Antibody Fv design against the enamine deaminase RidA

The binder, an antibody Fv, covered a surface of RidA from an unclassified Arthrobacter made up mostly of loops and one face of a helix. The loops offered exposed backbone, hydrophobic side chains and a few acidic groups, while the helix was rich in alanine. All structures and changes in binding described here were computed, and none was measured at the bench.

Target sequence: MKRKLEAATVGPFSAGIISDGICYLSAQGGLDPMTGDVVPGGIRAETRQAMENIAAILASGGMTLDDVLTVTCYLTDISEWPAMNEEYASHFGADQILPARTAVAVAALPLNLRIEIAATARAPR

Starting design: VH: EVQLVESGGGLVQPGGSLRLSCAASGFAFNVFGIHWVRQAPGKGLEWVASIDPYSGRTSYADSVKGRFTISADTSKNTAYLQMNSLRAEDTAVYYCARINFSGGVSGGGGGGFAYWGQGTLVTVSS VL: DIQMTQSPSSLSASVGDRVTITCRASQSVGNGVAWYQQKPGKAPKLLIYSASNLQSGVPSRFSGSRSGTDFTLTISSLQPEDFATYYCQQHYGYTRTFGQGTKVEIK

The two are predicted to dock like this:
Amino acid sequence: MKRKLEAATVGPFSAGIISDGICYLSAQGGLDPMTGDVVPGGIRAETRQAMENIAAILASGGMTLDDVLTVTCYLTDISEWPAMNEEYASHFGADQILPARTAVAVAALPLNLRIEIAATARAPR
Amino acid sequence: EVQLVESGGGLVQPGGSLRLSCAASGFAFNVFGIHWVRQAPGKGLEWVASIDPYSGRTSYADSVKGRFTISADTSKNTAYLQMNSLRAEDTAVYYCARINFSGGVSGGGGGGFAYWGQGTLVTVSS
Amino acid sequence: DIQMTQSPSSLSASVGDRVTITCRASQSVGNGVAWYQQKPGKAPKLLIYSASNLQSGVPSRFSGSRSGTDFTLTISSLQPEDFATYYCQQHYGYTRTFGQGTKVEIK
């Protein structure tokens, strides 16, 4: 049965959808949950906030980053990949099985974001 | 439906303390920042403090910094404003508010306060 | 703190009039300005966010615009229910500052 995670969005989409034991998340950028603005500090700060936003949305459904199965990182500048990767890696523990990941460059992201991160996760049955 | 309900207002003497609560329902509490805004009788709006309930990060207006502490308890879906060293100029209706967007969602933008409680009155009087 | 200077402090207008209210930021805030309507005894209601975006459920007679650090709320044809006080607010970064308010009275 299809169900929605409880998070509001601006547009005609859900923050997350659970069906058949899988959670499908909308892409998350480095937007401050208090302001709605892009966080200052460049790619590292935006990656940190995007990962925190993913974790917060997952927590609303009883999940954690350990439940993440796939990740797609969309960058506007591929040269920032090493800095993004260092910040990204810091969100996982030494014993965690890491998600499958794709990282690609795109022409642009909304709000002049440097990164957006899409994810899927296993959901509690 | 999104609801924010303030409580804890009342009469207090200068120098005293009071704790306000903002009970939230109808949304994922840890995904949205919670904000306190006050309005003195016959006066305009003044932002007081904000918290990100997930990370615990806070910010404060200069007028209350050092005297007020905002906190959140995600297990109770409630934010708190601890007000210490109260002064007559802290007399106001205190609202809690939430922005119109969850953080990090593509196509988002802006941070207007779309949801407000009904307010709770704090009176600081000798 | 970023100061928001709102003008006028009050105005009177007739039903059907075009009404404009302005707000000037003391420094650049990008598009980070919201507009609110407040009626006596009620909490504020969000009208416009990010300078020009209409909040869901707000009538299309309300609009916002930006020129540099100057922001404008426009009511294209004033209605009797638009009698209220209006506030601008900067929401740039992690501080928030409101203008002093503009009371709109219907003649």
């Amino acid at each position: 049965m299809k169900r929605k995670l409880e998070a509001a969005t601006v547009g005609p989409f859900s923050a997350g959808i659970i069906s058949d034991g899988i959670c499908y998340l909308s892409a998350q950028g480095g937007l401050d949950p208090m302001t709605g603005d892009v966080v200052p500090g460049g790619i590292r700060a935006e990656t940190r906030q995007a990962m925190e936003n993913i974790a917060a949305i997952l927590a609303s459904g009883g999940m954690t980053l350990d439940d993440v199965l796939t990740v797609t990182c969309y960058l506007t500048d591929i040269s920032e990949w090493p800095a993004m990767n260092e910040e990204y890696a810091s969100h996982f523990g030494a014993d965690q099985i890491l998600p499958a990941r794709t990282a690609v460059a795109v022409a642009a992201l909304p709000l002049n974001l440097r990164i957006e991160i899409a994810a899927t996760a296993r959901a509690p049955r | 439906e999104v609801q924010l309900v303030e409580s804890g207002g009342g009469l207090v003497q200068p120098g005293g303390s009071l704790r306000l609560s903002c009970a939230a329902s109808g949304f994922a509490f840890n995904v949205f920042g919670i904000h306190w805004v006050r309005q003195a009788p016959g006066k305009g709006l003044e932002w007081v403090a904000s918290i990100d309930p997930y990370s615990g990060r806070t910010s404060y207006a200069d007028s209350v910094k050092g005297r007020f502490t905002i906190s959140a308890d995600t297990s109770k879906n409630t934010a708190y404003l601890q007000m210490n060293s109260l002064r007559a100029e802290d007399t106001a209706v205190y609202y809690c508010a939430r922005i119109n967007f969850s953080g990090g969602v593509s196509g988002g933008g802006g941070g207007g306060f779309a949801y407000w409680g009904q307010g709770t009155l704090v009176t600081v009087s000798s | 703190d970023i100061q928001m200077t709102q003008s006028p402090s009050s105005l009177s207008a007739s039903v059907g009039d075009r009404v404009t209210i302005t707000c000037r930021a003391s420094q650049s805030v990008g598009n980070g300005v919201a507009w609110y309507q407040q009626k006596p005894g009620k909490a504020p209601k969000l009208l416009i966010y990010s300078a020009s975006n209409l909040q869901s459920g707000v009538p299309s007679r309300f609009s916002g615009s930006r020129s540099g650090t100057d922001f404008t709320l426009t009511i294209s044809s004033l209605q009797p229910e638009d009698f209220a006080t209006y506030y601008c607010q900067q929401h740039y970064g992690y501080t928030r500052t409101f203008g002093q308010g503009t009371k709109v009275e219907i003649k």

Residues are numbered sequentially along each chain, without an antibody numbering scheme. Binder residues are marked VH or VL, and all others belong to the target. In the starting model, VH His35, Asp52, Arg57 and Ile99 gathered around the target's Met34, and VL Arg96 hydrogen-bonded to its backbone. VH Val31 and Tyr54 rested on the helix, and CDR-H3 reached Ala8 and Val10.

Round 1 tried VL H91R, which ranked worse than the starting design. This CDR-L3 histidine had only grazed Asp37. Arginine could in principle pair with that carboxylate, but the variant could not be placed reliably on the target, so the contacts offered no explanation.

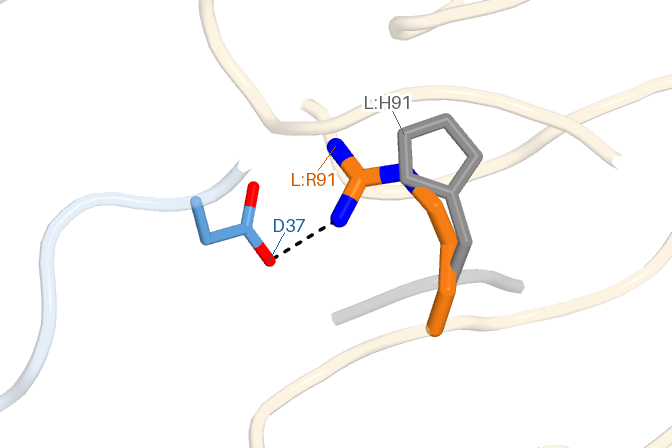
VL H91R near the target's Asp37, with the old side chain in gray, the new one in orange and target residues in blue. Each close-up shows one of several predicted models, with close polar atoms joined by dashes; only those that persist from model to model count as bonds in the text.

In round 2, VH F101Y caused a large predicted loss. The phenylalanine, in CDR-H3, had lain against Val10, whereas the tyrosine variant had no dependable binding mode. The added hydroxyl may have been hard to accommodate at a hydrophobic contact.

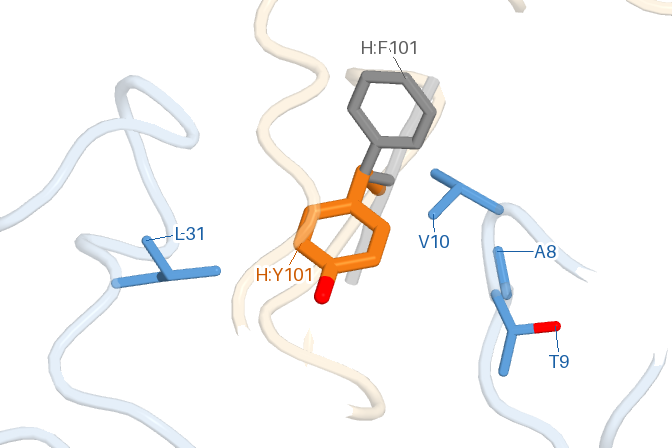
VH F101Y with the target's Ala8, Thr9, Val10 and Leu31.

With VH S102Y in round 3, computed binding went down sharply. The serine had hydrogen-bonded to the backbone of Ala8 through both its main chain and its side chain. The new complex was too uncertain to read, but a bulky ring probably could not follow the target's backbone as closely as a short hydroxyl side chain.

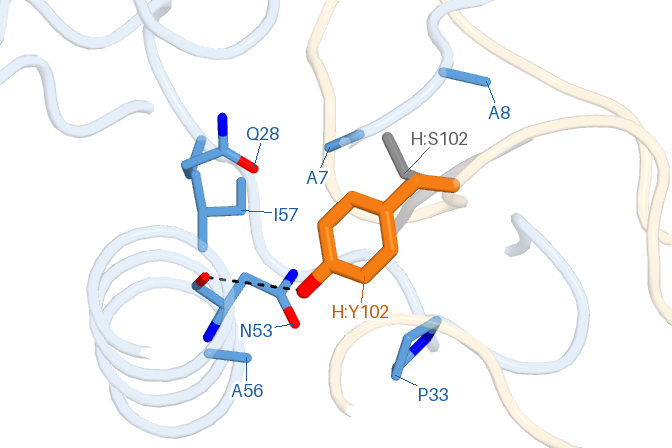
VH S102Y with target residues including Ala8, Gln28, Pro33 and Ile57.

Round 4 combined VH V31A and D52N, and predicted affinity was higher. In CDR-H1, the valine had pressed against Ala56 and Ile57, while the alanine only brushed these and Pro33. In CDR-H2, the asparagine kept the aspartate's contact with Met34 but not the one with Pro33. The backbones of VH Gly103 and Gly104 gained hydrogen bonds to Asn53 and Gln28, respectively, and VH Gly111 lost its bond to Thr35. Less bulk against the helix, or less negative charge near Asp32, may have let the loops settle differently, though neither swap was tested alone. Both were carried forward in what became the best design so far.

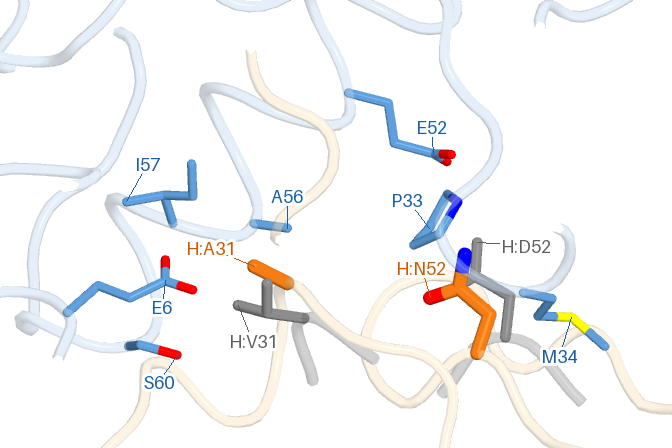
VH V31A and D52N with target residues including Pro33, Met34, Ala56 and Ile57.

The pair in round 5, VH A28S and V105T, ranked worse. The alanine had leaned on Glu6, and the serine formed a backbone hydrogen bond there and another bond to Ser60. In CDR-H3, the threonine kept the valine's backbone bond to Ala27, added a hydrogen bond to Glu116 and touched Gln28 and Leu113. VL Arg96 gained a bond to the Thr35 backbone, while VH Gly103 lost its bond to Asn53. Extra hydrogen bonds did not add up to a predicted gain, perhaps because polar groups must give up water to form them.

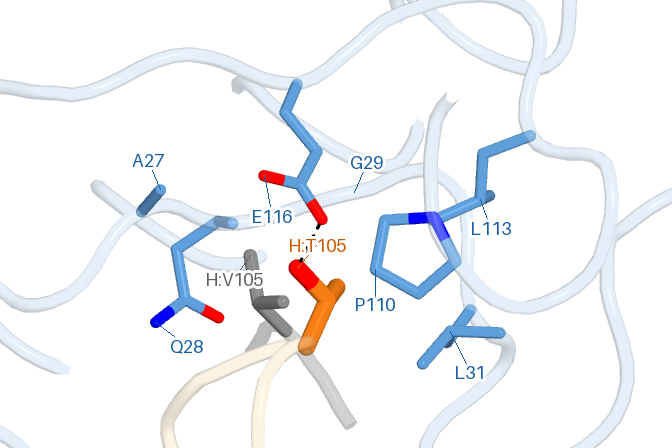
VH V105T with target residues including Ala27, Gln28, Leu113 and Glu116.

VH F32H and S50Q, in round 6, were strongly disfavored by the calculation. The phenylalanine had made glancing contact with Ala8 and Pro33, and the serine with Met34. No trustworthy complex emerged for the variant. A more polar ring or a longer side chain beside Met34 might have disturbed the binding site, but the blame could not be divided.

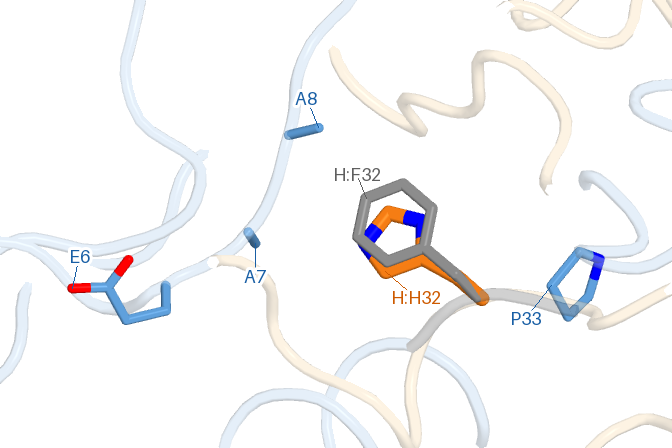
VH F32H with the target's Glu6, Ala7, Ala8 and Pro33.

Round 7 paired VL H91R with VL Y94G and left computed binding about the same. Where the histidine had skimmed Thr35 and Asp37, the arginine bonded to the Thr35 backbone and formed a salt bridge with Asp37. The glycine gave up the tyrosine's hydrogen bond to Asp32 and its packing against Asp32, Met34 and Thr35. VH Arg57 traded Met34 for a salt bridge with Asp32, VH Ile99 reached Thr35, and VH Gly103 let go of Asn53. Gains and losses may have cancelled, and the pair was not kept. Given round 1, the arginine could not be called helpful by itself.

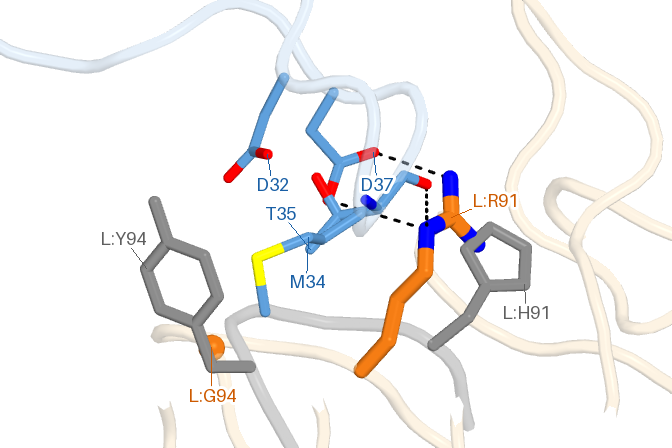
VL Y94G and H91R with the target's Asp32, Met34, Thr35 and Asp37.

Predicted affinity was far lower in round 8, with VH A28G and I51Q. The alanine had touched Glu6, the isoleucine had hardly met Met34, and the variant's placement was uncertain. Glycine can loosen a loop, and this isoleucine usually faces the antibody's core, so either swap may have undermined the shape of the CDRs.

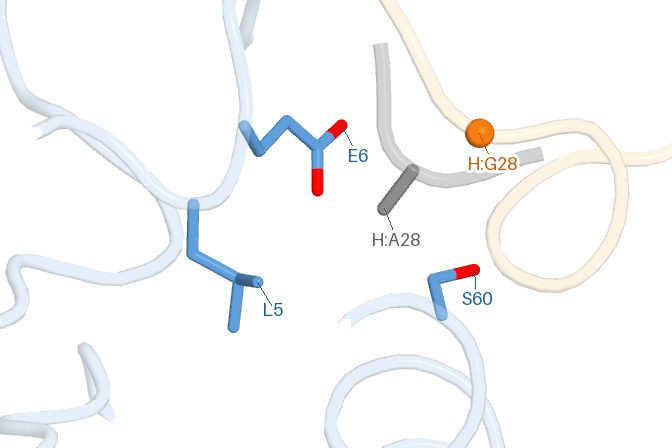
VH A28G, with the variant laid onto the earlier design's pose, beside the target's Leu5, Glu6 and Ser60.

Round 9 introduced VH S55W, and computed binding went down. The CDR-H2 serine had been just within reach of Glu52, and the tryptophan lay against it. VH Val105 also picked up Gly29. The added contacts did not explain the result, although a large aromatic ring may be a poor neighbor for a carboxylate that prefers water.

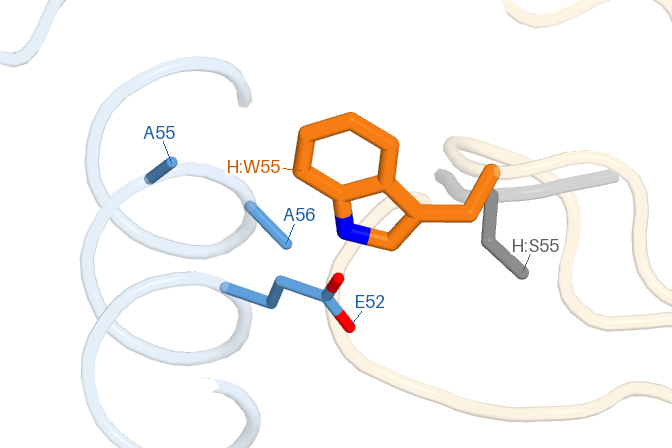
VH S55W with the target's Glu52, Ala55 and Ala56.

VH F101V made little predicted difference in round 10. The phenylalanine had been touching Val10 and Leu31, and the valine retained only Val10. Together with the tyrosine result on the starting design, this suggested that the position tolerated a smaller nonpolar group more readily than an added hydroxyl. The phenylalanine stayed.

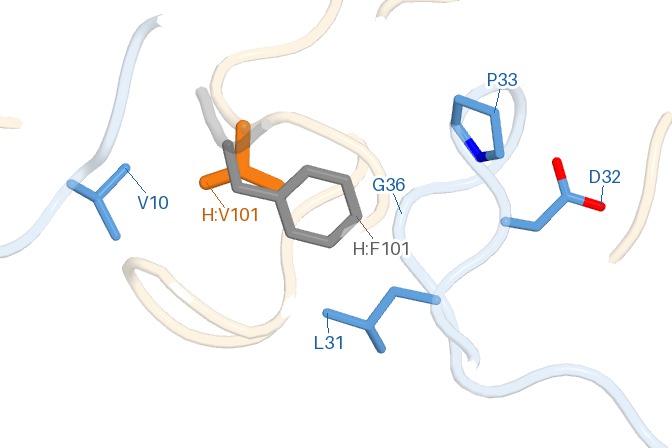
VH F101V with target residues including Val10, Leu31 and Pro33.

In round 11, VH F29G ranked far worse. The phenylalanine had no lasting contact with the target, yet without it the binder found no clear position. This ring commonly tucks into the VH domain beneath CDR-H1, so its role was probably to support the loop.

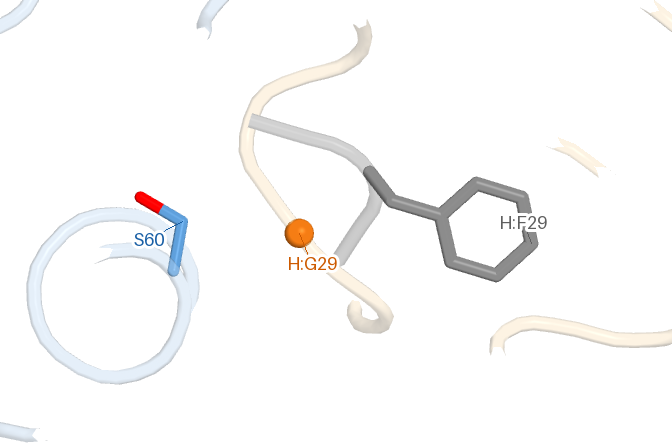
VH F29G with the target's Ser60.

Round 12 tested VH F29H with G107M and gave a large predicted loss. The phenylalanine had stayed clear of the target, the CDR-H3 glycine had lightly touched Pro110, and the variant yielded no credible complex. Histidine may have been too polar to replace the supporting ring, in keeping with round 11, though methionine could also have crowded or stiffened CDR-H3.

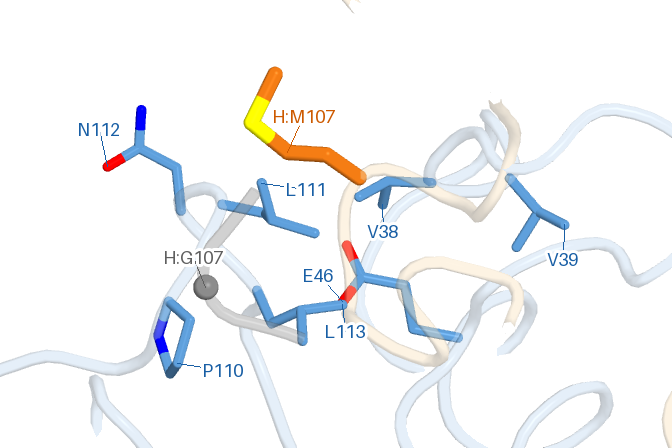
VH G107M, with the variant laid onto the earlier design's pose, among target residues including Pro110, Leu111 and Leu113.

The calculation strongly disfavored VH H35N in round 13. The histidine ring had sat against Met34, and the asparagine variant could not be docked with any certainty. The smaller amide probably left the pocket around the methionine incomplete.

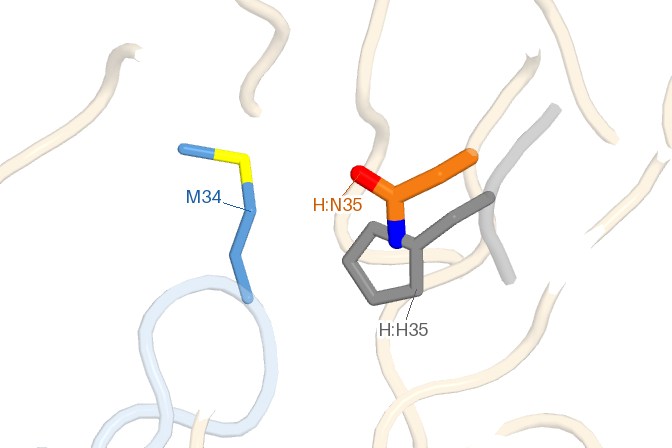
VH H35N with the target's Met34.

In round 14, VH N52D and G103A lowered predicted affinity. The restored aspartate touched Met34 just as the asparagine had, but the alanine lost the glycine's backbone bond to Asn53 and made no stable contact. VH Phe101 left Val10 and VH Gly104 lost its bond to Gln28, while VH Arg57 gained a salt bridge with Asp32. CDR-H3 appeared to have slipped, and either swap could have been responsible.

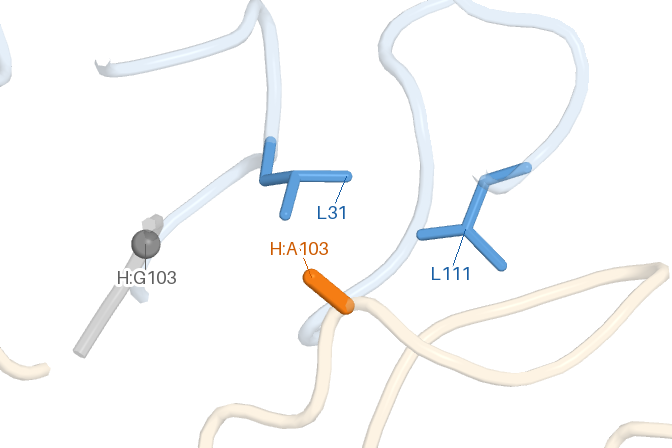
VH G103A, with the old binder laid onto the new pose, near the target's Leu31 and Leu111.

Round 15 put VH G103L together with V105T, for a predicted gain. The leucine exchanged the glycine's bond to Asn53 for hydrophobic contact with Ala15 and Ile57. The threonine preserved the valine's backbone bond to Ala27 and its contact with Glu116, and added a hydrogen bond to that glutamate. VH Phe101 shifted from Val10 to Pro33. Leucine plausibly filled a nonpolar recess that alanine had been too short to reach. Since the threonine had also appeared in the disfavored pair of round 5, leucine was the likelier contributor, but this was not isolated. Both swaps joined the best design so far.

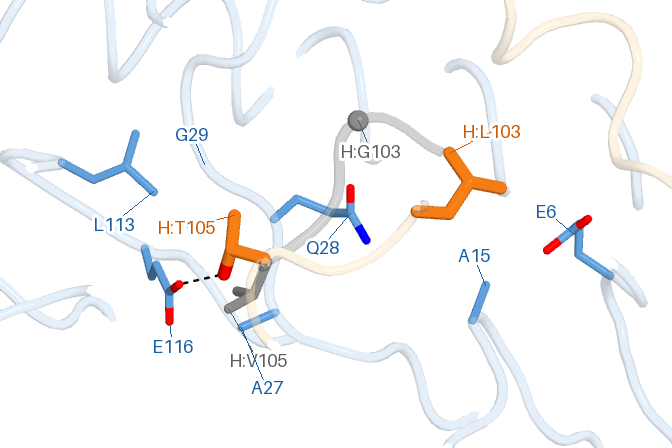
VH V105T and G103L with target residues including Ala15, Ala27, Gln28 and Glu116.

With VL G32K in round 16, computed binding went up. The CDR-L1 glycine had made no consistent contact, whereas the lysine formed a salt bridge with Asp37. VH Ile99 also came to rest against Thr35. The long, flexible cation seemed to reach the acid without sacrificing an existing contact, and the swap was kept.

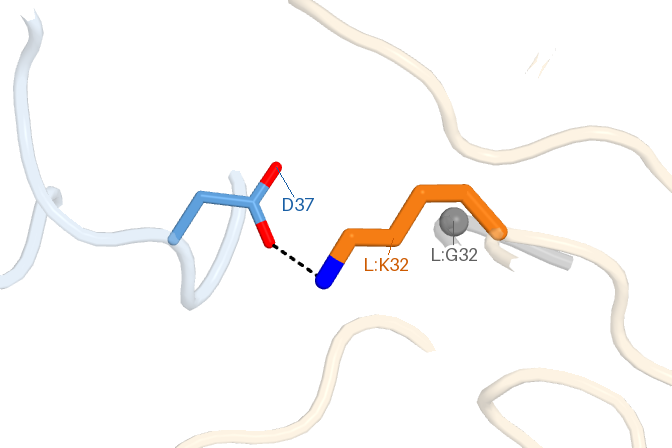
VL G32K with the target's Asp37.

Round 17, with VH L103G and VL R96Q, ranked worse. The glycine abandoned the leucine's contacts with Ala15 and Ile57 and only grazed Gln28. The glutamine lost the arginine's hydrogen bond to the Met34 backbone. VH His35 and Thr105 gained bonds to the backbones of Met34 and Ala27, respectively, while VH Ser102 lost one to Val10. The outcome fitted a useful role for the leucine, the arginine or both.

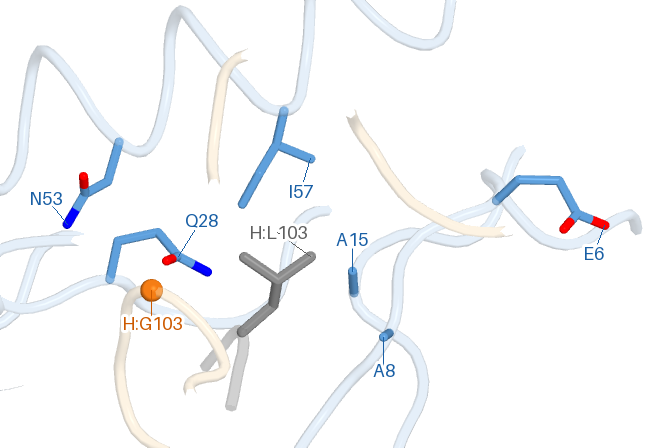
VH L103G with target residues including Ala15, Gln28, Asn53 and Ile57.

The best design overall came from round 16 and carried VH V31A, D52N, G103L and V105T with VL G32K. It ranked far better than the start, and its interface was predicted with confidence.

Final design: VH: EVQLVESGGGLVQPGGSLRLSCAASGFAFNAFGIHWVRQAPGKGLEWVASINPYSGRTSYADSVKGRFTISADTSKNTAYLQMNSLRAEDTAVYYCARINFSLGTSGGGGGGFAYWGQGTLVTVSS VL: DIQMTQSPSSLSASVGDRVTITCRASQSVGNKVAWYQQKPGKAPKLLIYSASNLQSGVPSRFSGSRSGTDFTLTISSLQPEDFATYYCQQHYGYTRTFGQGTKVEIK

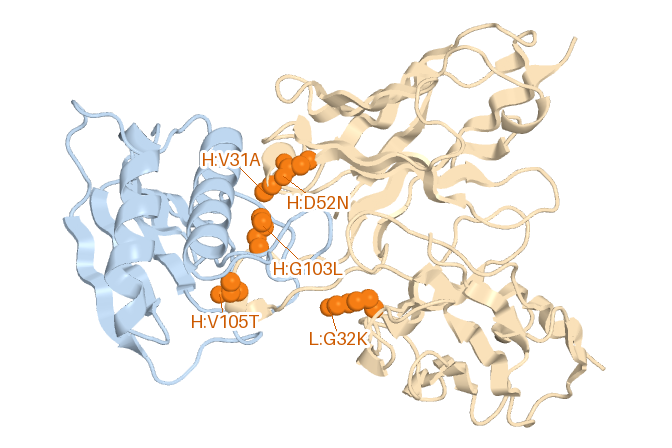
The whole final complex, with the target in pale blue, the binder in pale orange and side chains that differ from the start as orange spheres.

Overall, the predictions favored a binder that enclosed the target's Met34 with VH His35, Asn52 and Arg57 and VL Tyr94, while VH Gly33 and VL Arg96 hydrogen-bonded to the backbone of that loop. They favored a lysine at VL 32 to meet Asp37. On the helix, the preferred design had a small side chain at VH 31 and the ring of VH Tyr54. In CDR-H3, it had a nonpolar residue at VH 101, a small serine at VH 102 and a leucine at VH 103 against Ala15 and Ile57, with the backbones of VH Gly104 and Thr105 bonding to Gln28 and Ala27. Swaps that arrived in pairs were supported only as pairs.

The calculations argued against tyrosine at VH 101 or 102, tryptophan at VH 55, shrinking VH His35, and removing VH Phe29, which mattered despite making no steady contact with the target. Extra hydrogen bonds or salt bridges alone did not reliably signal higher predicted affinity.